# Shaping a nanobody against a CENP-V/GFA domain

How do you hold on to a surface made largely of loops, where charged side chains sit among glycines and cysteines? Exposed polar groups are already comfortable in water, so a binder has to repay them for any water it displaces. That is the problem at this site on a CENP-V/GFA domain-containing protein from Hyphomicrobiales.

Target sequence: MNGEKLHTGSCRCGLIGAEARADPILCSYCHCRDCRKQTGAPVMAFVGFREGDLAWLGQPQTWRSGGVERSFCGNCGSQIGYRDDQLPGEVYLSLGFMDAPENYPPTLHAFESRRLPFLHLDDDLPRYAGFSIGR

Starting nanobody (VHH): EVQLVESGGGLVQAGGSLRLSCAASGFTSIRYRNYWYRQAPGKEREWVAAIMDNGTLNYADSVKGRFTISRDNSKNTVYLQMNSLKPEDTAVYYCNVLIIDVSGDVLRYWGQGTQVTVSS

Co-folded model of the target and the binder:
């Protein structure tokens, strides 16, 4: 529908995009070690969608380890998405992949037990030692 | 009201060329992206080319080197130059604009499409 509000993301070079007509199921910070290793950043932020609500432009490259799949743009290296076998049917897009990231403030901290001690986020959000769903 | 009108489609022999135009009106945002998509009969709509808001041009692998997207800001018109056309390029071609407005809303607008038929 023309003029319909969308949730969209794109990689830095524009080759890979995603769009959703449904609202995210979760917006979160993730402090886990794997996110730091994958991104090089001290903390990750995700925008979660049900897989069936996403449509893709182009095809991201993927890497899988230990029940986790990470996707990225093979041309520009942008980190795009995350799937976990423990979270079936859900795809978590990187906040930085979203075209209007200001619309997706995190609502919680996952893996707070792994937060780097010099990283101070001054908020009153719920903080979970591991997954918010499986605490 | 945002409106997009495609033109330039038609019937062409394999190896030929066509130039599609997409005339846009009804928006003034500086944060926008232009896309061309296509849809062949019985297939899903697929991305073909893009002009990103930073000016970067991107193409699907199937058209790279044969198609060129461009924009004439004075006419508010986006073009798709299609060279070395193949029968598999036969599709309805749609232009599309994605507008990121001042409030941060992301809005998409489609044209009605123009038919391109490439005969062998």
């Amino acid at each position: 529908m023309n003029g319909e509000k969308l949730h969209t993301g794109s990689c830095r070079c524009g080759l890979i995009g995603a769009e959703a007509r449904a609202d995210p199921i979760l917006c979160s910070y993730c402090h886990c070690r794997d996110c730091r290793k994958q991104t090089g950043a001290p903390v990750m932020a995700f925008v979660g969608f049900r897989e069936g609500d996403l449509a893709w432009l182009g095809q991201p490259q993927t890497w899988r380890s230990g029940g986790v799949e990470r996707s990225f743009c093979g041309n520009c290296g942008s980190q795009i998405g995350y799937r976990d076998d423990q979270l079936p049917g859900e795809v978590y897009l990187s906040l930085g992949f979203m075209d209007a990231p200001e619309n997706y403030p995190p609502t919680l901290h996952a893996f707070e037990s792994r937060r780097l001690p010099f990283l101070h986020l001054d908020d009153d959000l719920p903080r979970y030692a591991g997954f918010s769903i499986g605490r | 009201e945002v409106q997009l009108v495609e033109s330039g489609g038609g019937l062409v022999q394999a190896g030929g060329s066509l130039r599609l135009s997409c005339a846009a009106s009804g928006f003034t945002s500086i944060r926008y992206r232009n896309y061309w998509y296509r849809q062949a009969p019985g297939k899903e709509r697929e991305w073909v080319a893009a002009i990103m808001d930073n000016g970067t041009l991107n193409y699907a692998d199937s058209v790279k080197g044969r198609f060129t997207i461009s924009r004439d800001n004075s006419k508010n018109t986006v073009y798709l130059q299609m060279n070395s056309l193949k029968p598999e390029d036969t599709a309805v071609y749609y232009c599309n604009v994605l507008i990121i407005d001042v409030s941060g809303d992301v809005l998409r607008y489609w044209g009605q499409g123009t038919q391109v038929t490439v005969s062998s």

All structures and binding effects here are computed, and only experiments could confirm them. Residues are numbered sequentially along each chain, with no antibody numbering scheme. Each trial is compared with the working design, meaning the best one so far. Mutations always refer to the binder.

## Across the three CDRs

Trial 1 sets N58→E, in CDR2, against the starting design, and its predicted binding is inferior. Neither version settles into a reliable pose, so there are no contacts to explain the difference. N58 stays.

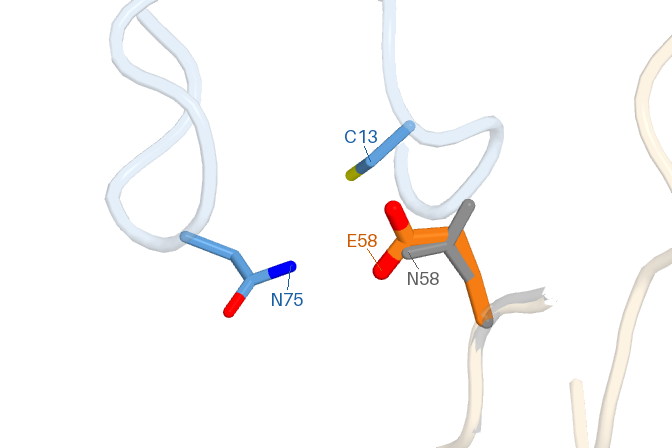
N58→E near target C13 and N75, with the old binder laid onto the new pose; in close-ups the old side chain is gray, the new one orange and target residues blue. These views use one predicted model apiece and draw its polar contacts as dashes; only those that persist from model to model count as bonds in the text.

In trial 2, with Y109→F made in CDR3, the binder is expected to grip about as tightly as before. F109 rests against target N2 and G3, though the unplaced starting design offers no contacts for comparison. The hydroxyl seems to matter little at this stage, and Y109 is retained.

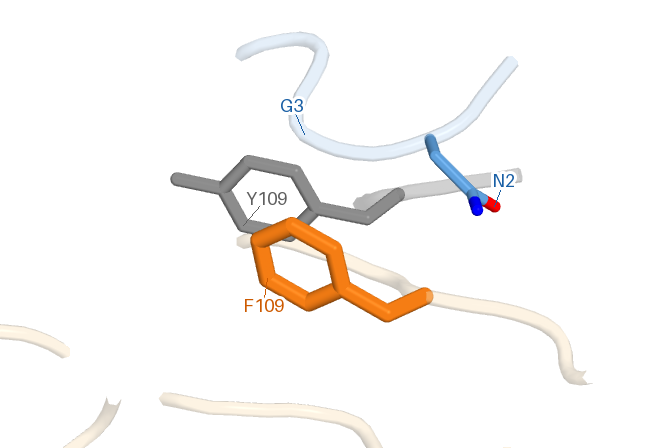
Y109→F with target N2 and G3.

Trial 3 swaps in R33→K, in CDR1, leaving a stronger binder by prediction. There is now a credible pose, in which K33 hydrogen-bonds to target S10 and forms a salt bridge with target D99. Both side chains are positive, so lysine's compact tip probably fits here better than arginine's broad guanidinium. This becomes the working design.

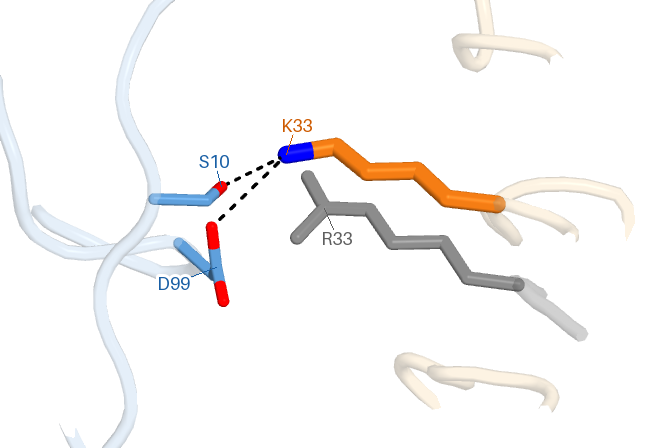
R33→K with target S10 and D99.

## CDR3 and its neighbors

For trial 4, I100→R with Y109→D, the computed call is a large loss. I100 had been touching target A100, and Y109 lay against target N2 and G3; the variant cannot be placed reliably. Putting charges at these snug contacts may be costly, but the blame cannot be divided. Both are discarded.

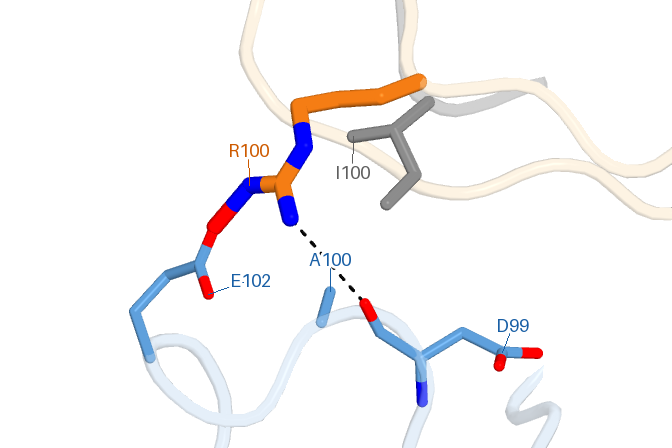
I100→R with target D99, A100 and E102.

Trial 5, V106→I, weakens the predicted association relative to the working design. V106 makes a backbone-to-backbone hydrogen bond with target L6 and leans on target T8. With isoleucine the pose becomes uncertain, and the contacts don't reveal why so small a change matters. Valine stays.

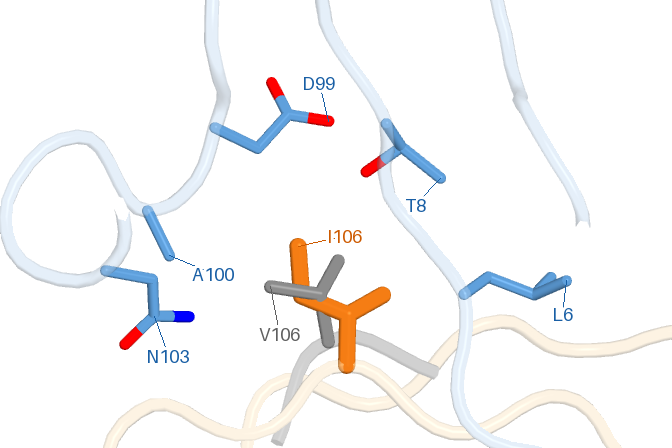
V106→I with target L6, T8, D99, A100 and N103.

Trial 6 pairs Y35→H with L107→A, and modelled binding comes out inferior. Y35, in CDR1, only grazed target S10 and G14, and histidine keeps no lasting contact. Position 107 gives up target K5 and touches G3 instead. Either shorter side chain could be leaving surface uncovered, and neither is kept.

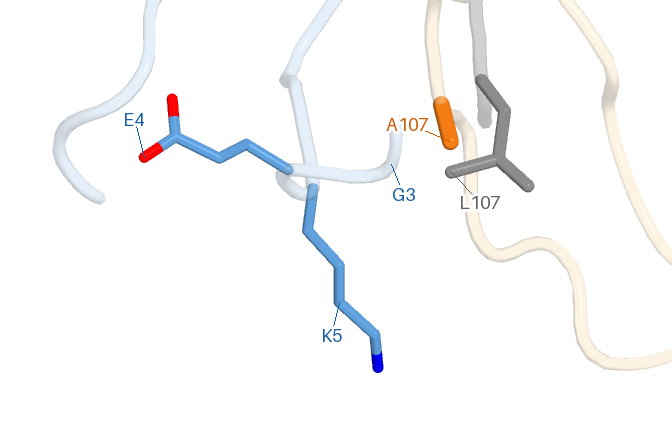
L107→A with target G3, E4 and K5.

Once trial 7 makes N58→M and L98→P, the binder is predicted to grip more loosely. N58 had nestled against target C13 and hydrogen-bonded to its backbone, while L98, in CDR3, covered target T8 and D99. The variant has no dependable pose. Methionine lacks the amide and proline constrains the backbone, so either could be responsible. Both are dropped.

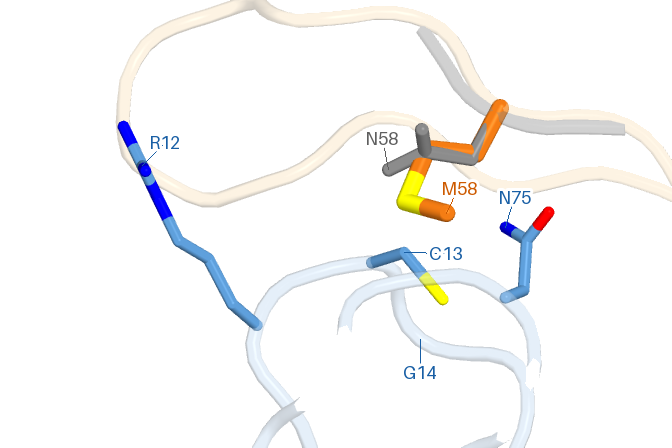
N58→M near target R12, C13, G14 and N75, with the variant laid onto the earlier design's pose.

Swapping in V106→I and L107→Y together, in trial 8, gives a stronger predicted binder. I106 keeps the backbone bond to target L6 and the T8 contact, and adds target A100. Where leucine met only target K5, Y107 spreads over G3, E4 and K5. Framework W47 gains target C13, while binder R108 loses a backbone bond to target G3.

Since V106→I alone was unfavorable on the same background, the tyrosine appears to make the difference, plausibly by laying its flat ring along the target's N-terminal loop. Both mutations are carried forward.

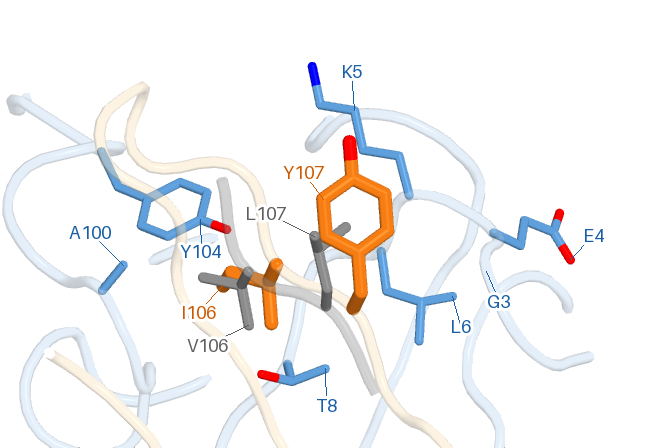
V106→I and L107→Y with target G3, E4, K5, L6, T8 and A100.

## The cysteine loop and the helix

The computed call for trial 9, N58→V, is a loss. Valine cannot hydrogen-bond to the backbone of target C13 and sits against G14 and L15 instead. Binder W47 shifts from target C13 and G14 to L57, and binder L98 leaves target D99, although binder R108 regains its bond to G3. Glutamate, methionine and valine all lack a side-chain donor, which suggests that asparagine's amide helps align this edge. N58 remains.

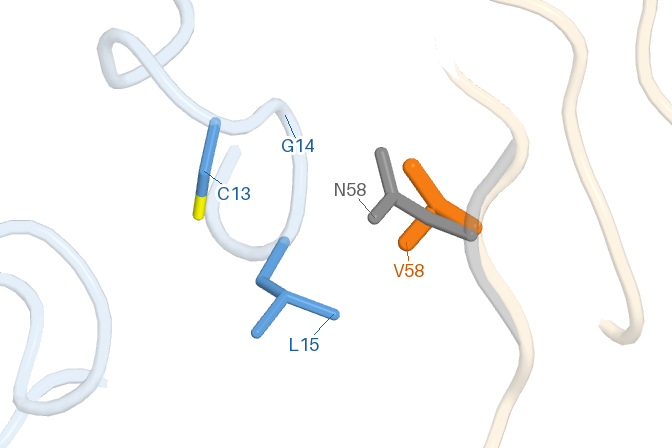
N58→V with target C13, G14 and L15, the old binder laid onto the new pose.

Trial 10 introduces G104→L in CDR3, which strengthens the modelled association. Glycine offered just a backbone hydrogen bond to target N103, in a short helix. Leucine preserves it and also rests on target E102, probably using the nonpolar stem that even a charged residue provides. L104 joins the working design.

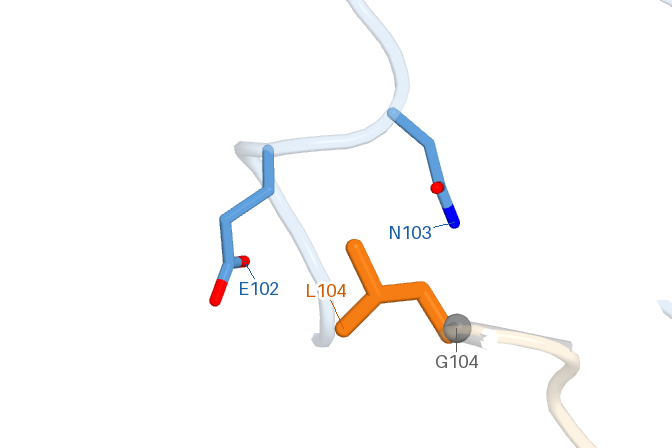
G104→L with target E102 and N103.

## The N-terminal loop and the flanks

When trial 11 sets Y107→I against the working design, predicted binding is far inferior. Isoleucine reaches only target G3, abandoning E4 and K5. Elsewhere, the hydrogen bond to target S10 passes from binder Y35 to K33, and binder W47 and R108 lose target C13 and L57, respectively. Alanine, leucine and isoleucine all cover less than tyrosine, so a broad ring seems more useful than hydrophobicity alone. Y107 stays.

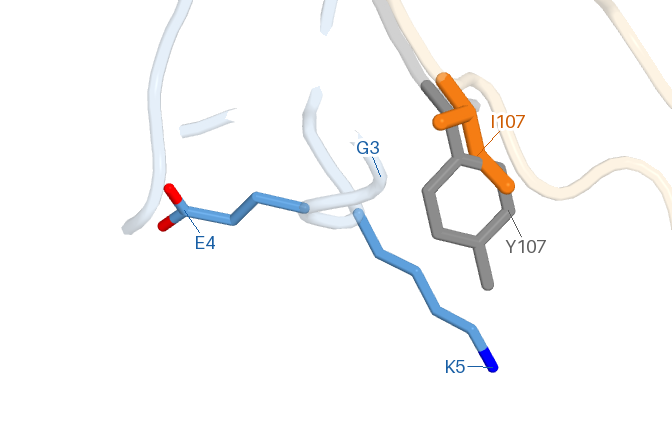
Y107→I with target G3, E4 and K5.

With M52→F and Y109→T made in trial 12, the expected grip is looser. M52, in CDR2, fitted against target C13 and G14, whereas the stiffer phenylalanine just brushes R12, C13 and G14. T109 loses hold of target N2 and G3. Binder I106 and R108 pick up contacts with target L6 and E19, but the N58 bond to target C13, the I106 backbone bond and binder D105's contact with target K5 all go. Either mutation could have disturbed the fit, and neither is adopted.

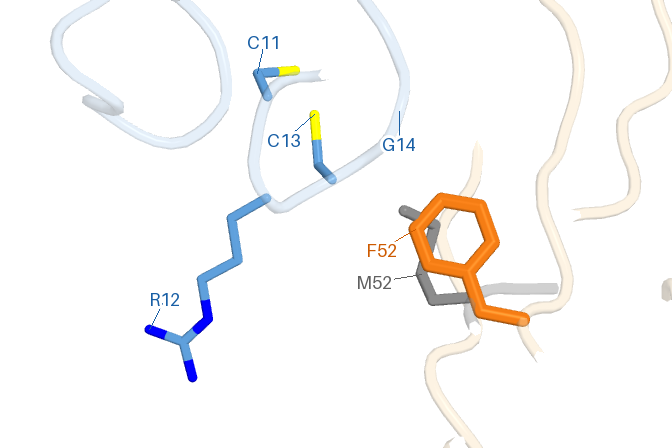
M52→F with target C11, R12, C13 and G14.

Trial 13 swaps in Y59→K and I106→V, leaving a stronger binder in the prediction. Y59, in CDR2, only skimmed target N75, and lysine has no persistent partner. The restored V106 keeps target L6 and T8 but gives up A100. These contacts don't account for the gain. Valine's earlier edge over isoleucine is suggestive, but neither mutation is isolated on this background. Both are carried forward.

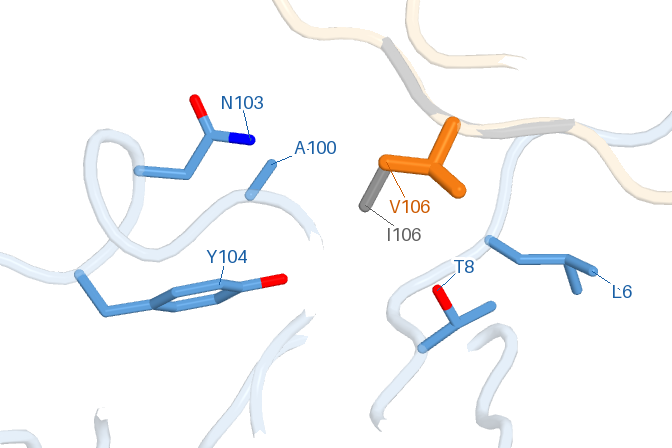
I106→V with target L6, T8, A100, N103 and Y104.

## Around the target's S10 strand

The predicted call for trial 14, Y35→H with Y109→L, is a large loss. H35 still touches target G14 but lacks tyrosine's hydrogen bond to S10, and L109 lets go of target N2 and G3. Binder R31 and V106 lose their bonds to the backbones of target D99 and L6, and binder D105 stops leaning on target K5. Either tyrosine may be bracing the wider interface, and both are retained.

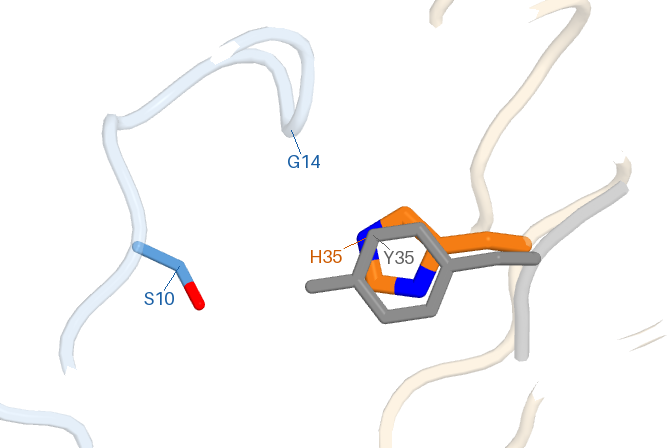
Y35→H with target S10 and G14.

Trial 15, L98→V, leaves the computed association essentially unaltered. The shorter valine only grazes target T8 and D99, which leucine covered, and binder Y35 loses its bond to target S10. Apparently there is some slack here, and that bond alone may not be decisive. L98 is kept.

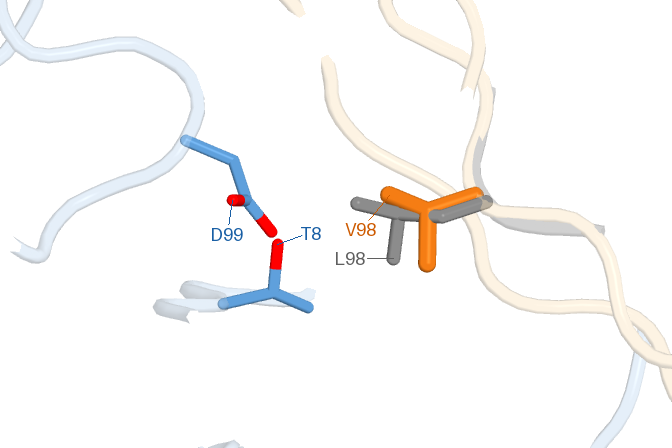
L98→V with target T8 and D99.

Trial 16 tests Y35→V with D105→S, and modelled binding proves far inferior. V35 no longer holds target S10 or G14. In CDR3, D105 had a salt bridge with target K5, which neutral serine merely brushes. Binder W47 and R108 also lose target C13 and L57. Lost reach and lost charge pairing are both plausible causes, and the pair is rejected.

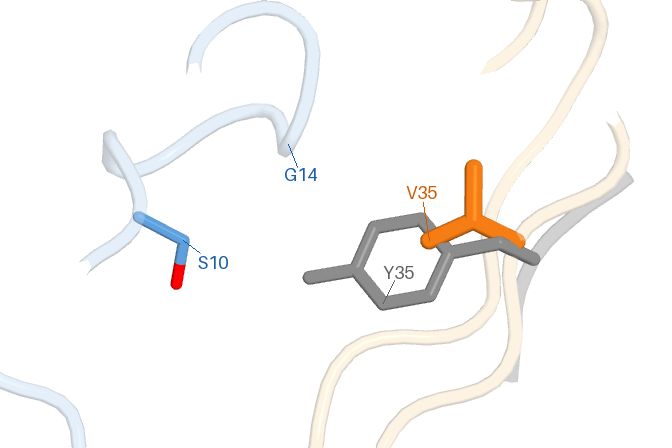
Y35→V with target S10 and G14.

## What this target wants

The best design overall comes from trial 13. It differs from the start by R33→K, Y59→K, G104→L and L107→Y, and is predicted to bind far better, with a well-defined interface.

Final sequence: EVQLVESGGGLVQAGGSLRLSCAASGFTSIRYKNYWYRQAPGKEREWVAAIMDNGTLNKADSVKGRFTISRDNSKNTVYLQMNSLKPEDTAVYYCNVLIIDVSLDVYRYWGQGTQVTVSS

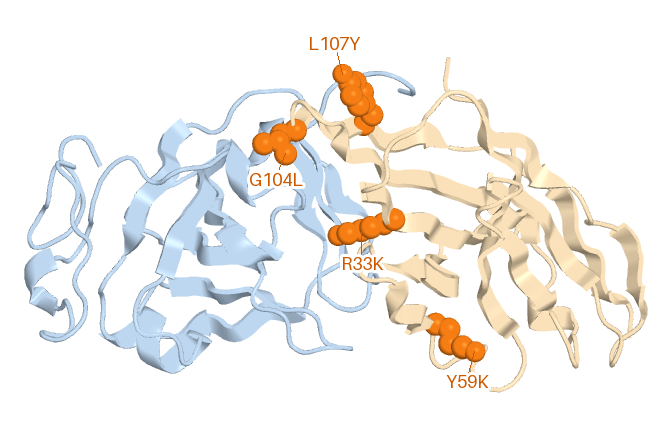
The whole final complex, with the target pale blue, the binder pale orange and the side chains that differ from the start as orange spheres.

The predictions favor a CDR3 that lies along the target's N-terminal stretch, with V106 bonded to the backbone of target L6, a broad ring at 107 over target G3 to K5, and an aromatic at 109. Leucine at 104 adds contact with the helix. The clearest single-mutation support is for binder K33, N58, L104 and Y107, while position 98 accepts leucine or valine.

The favored model also pairs charges: binder K33 with target D99, binder R31 with target E102, binder D105 with target K5, and binder R108 with target E19. At the cysteine loop, binder N58 supplies a hydrogen-bond donor while W47 and M52 provide nonpolar cover.

The predictions argue against an aliphatic residue at 107 or removing the amide at 58. They also disfavor shrinking Y35, losing the ring at 109, neutralizing D105, or introducing F52, P98 or R100, although those changes appear only in pairs and their individual costs remain uncertain.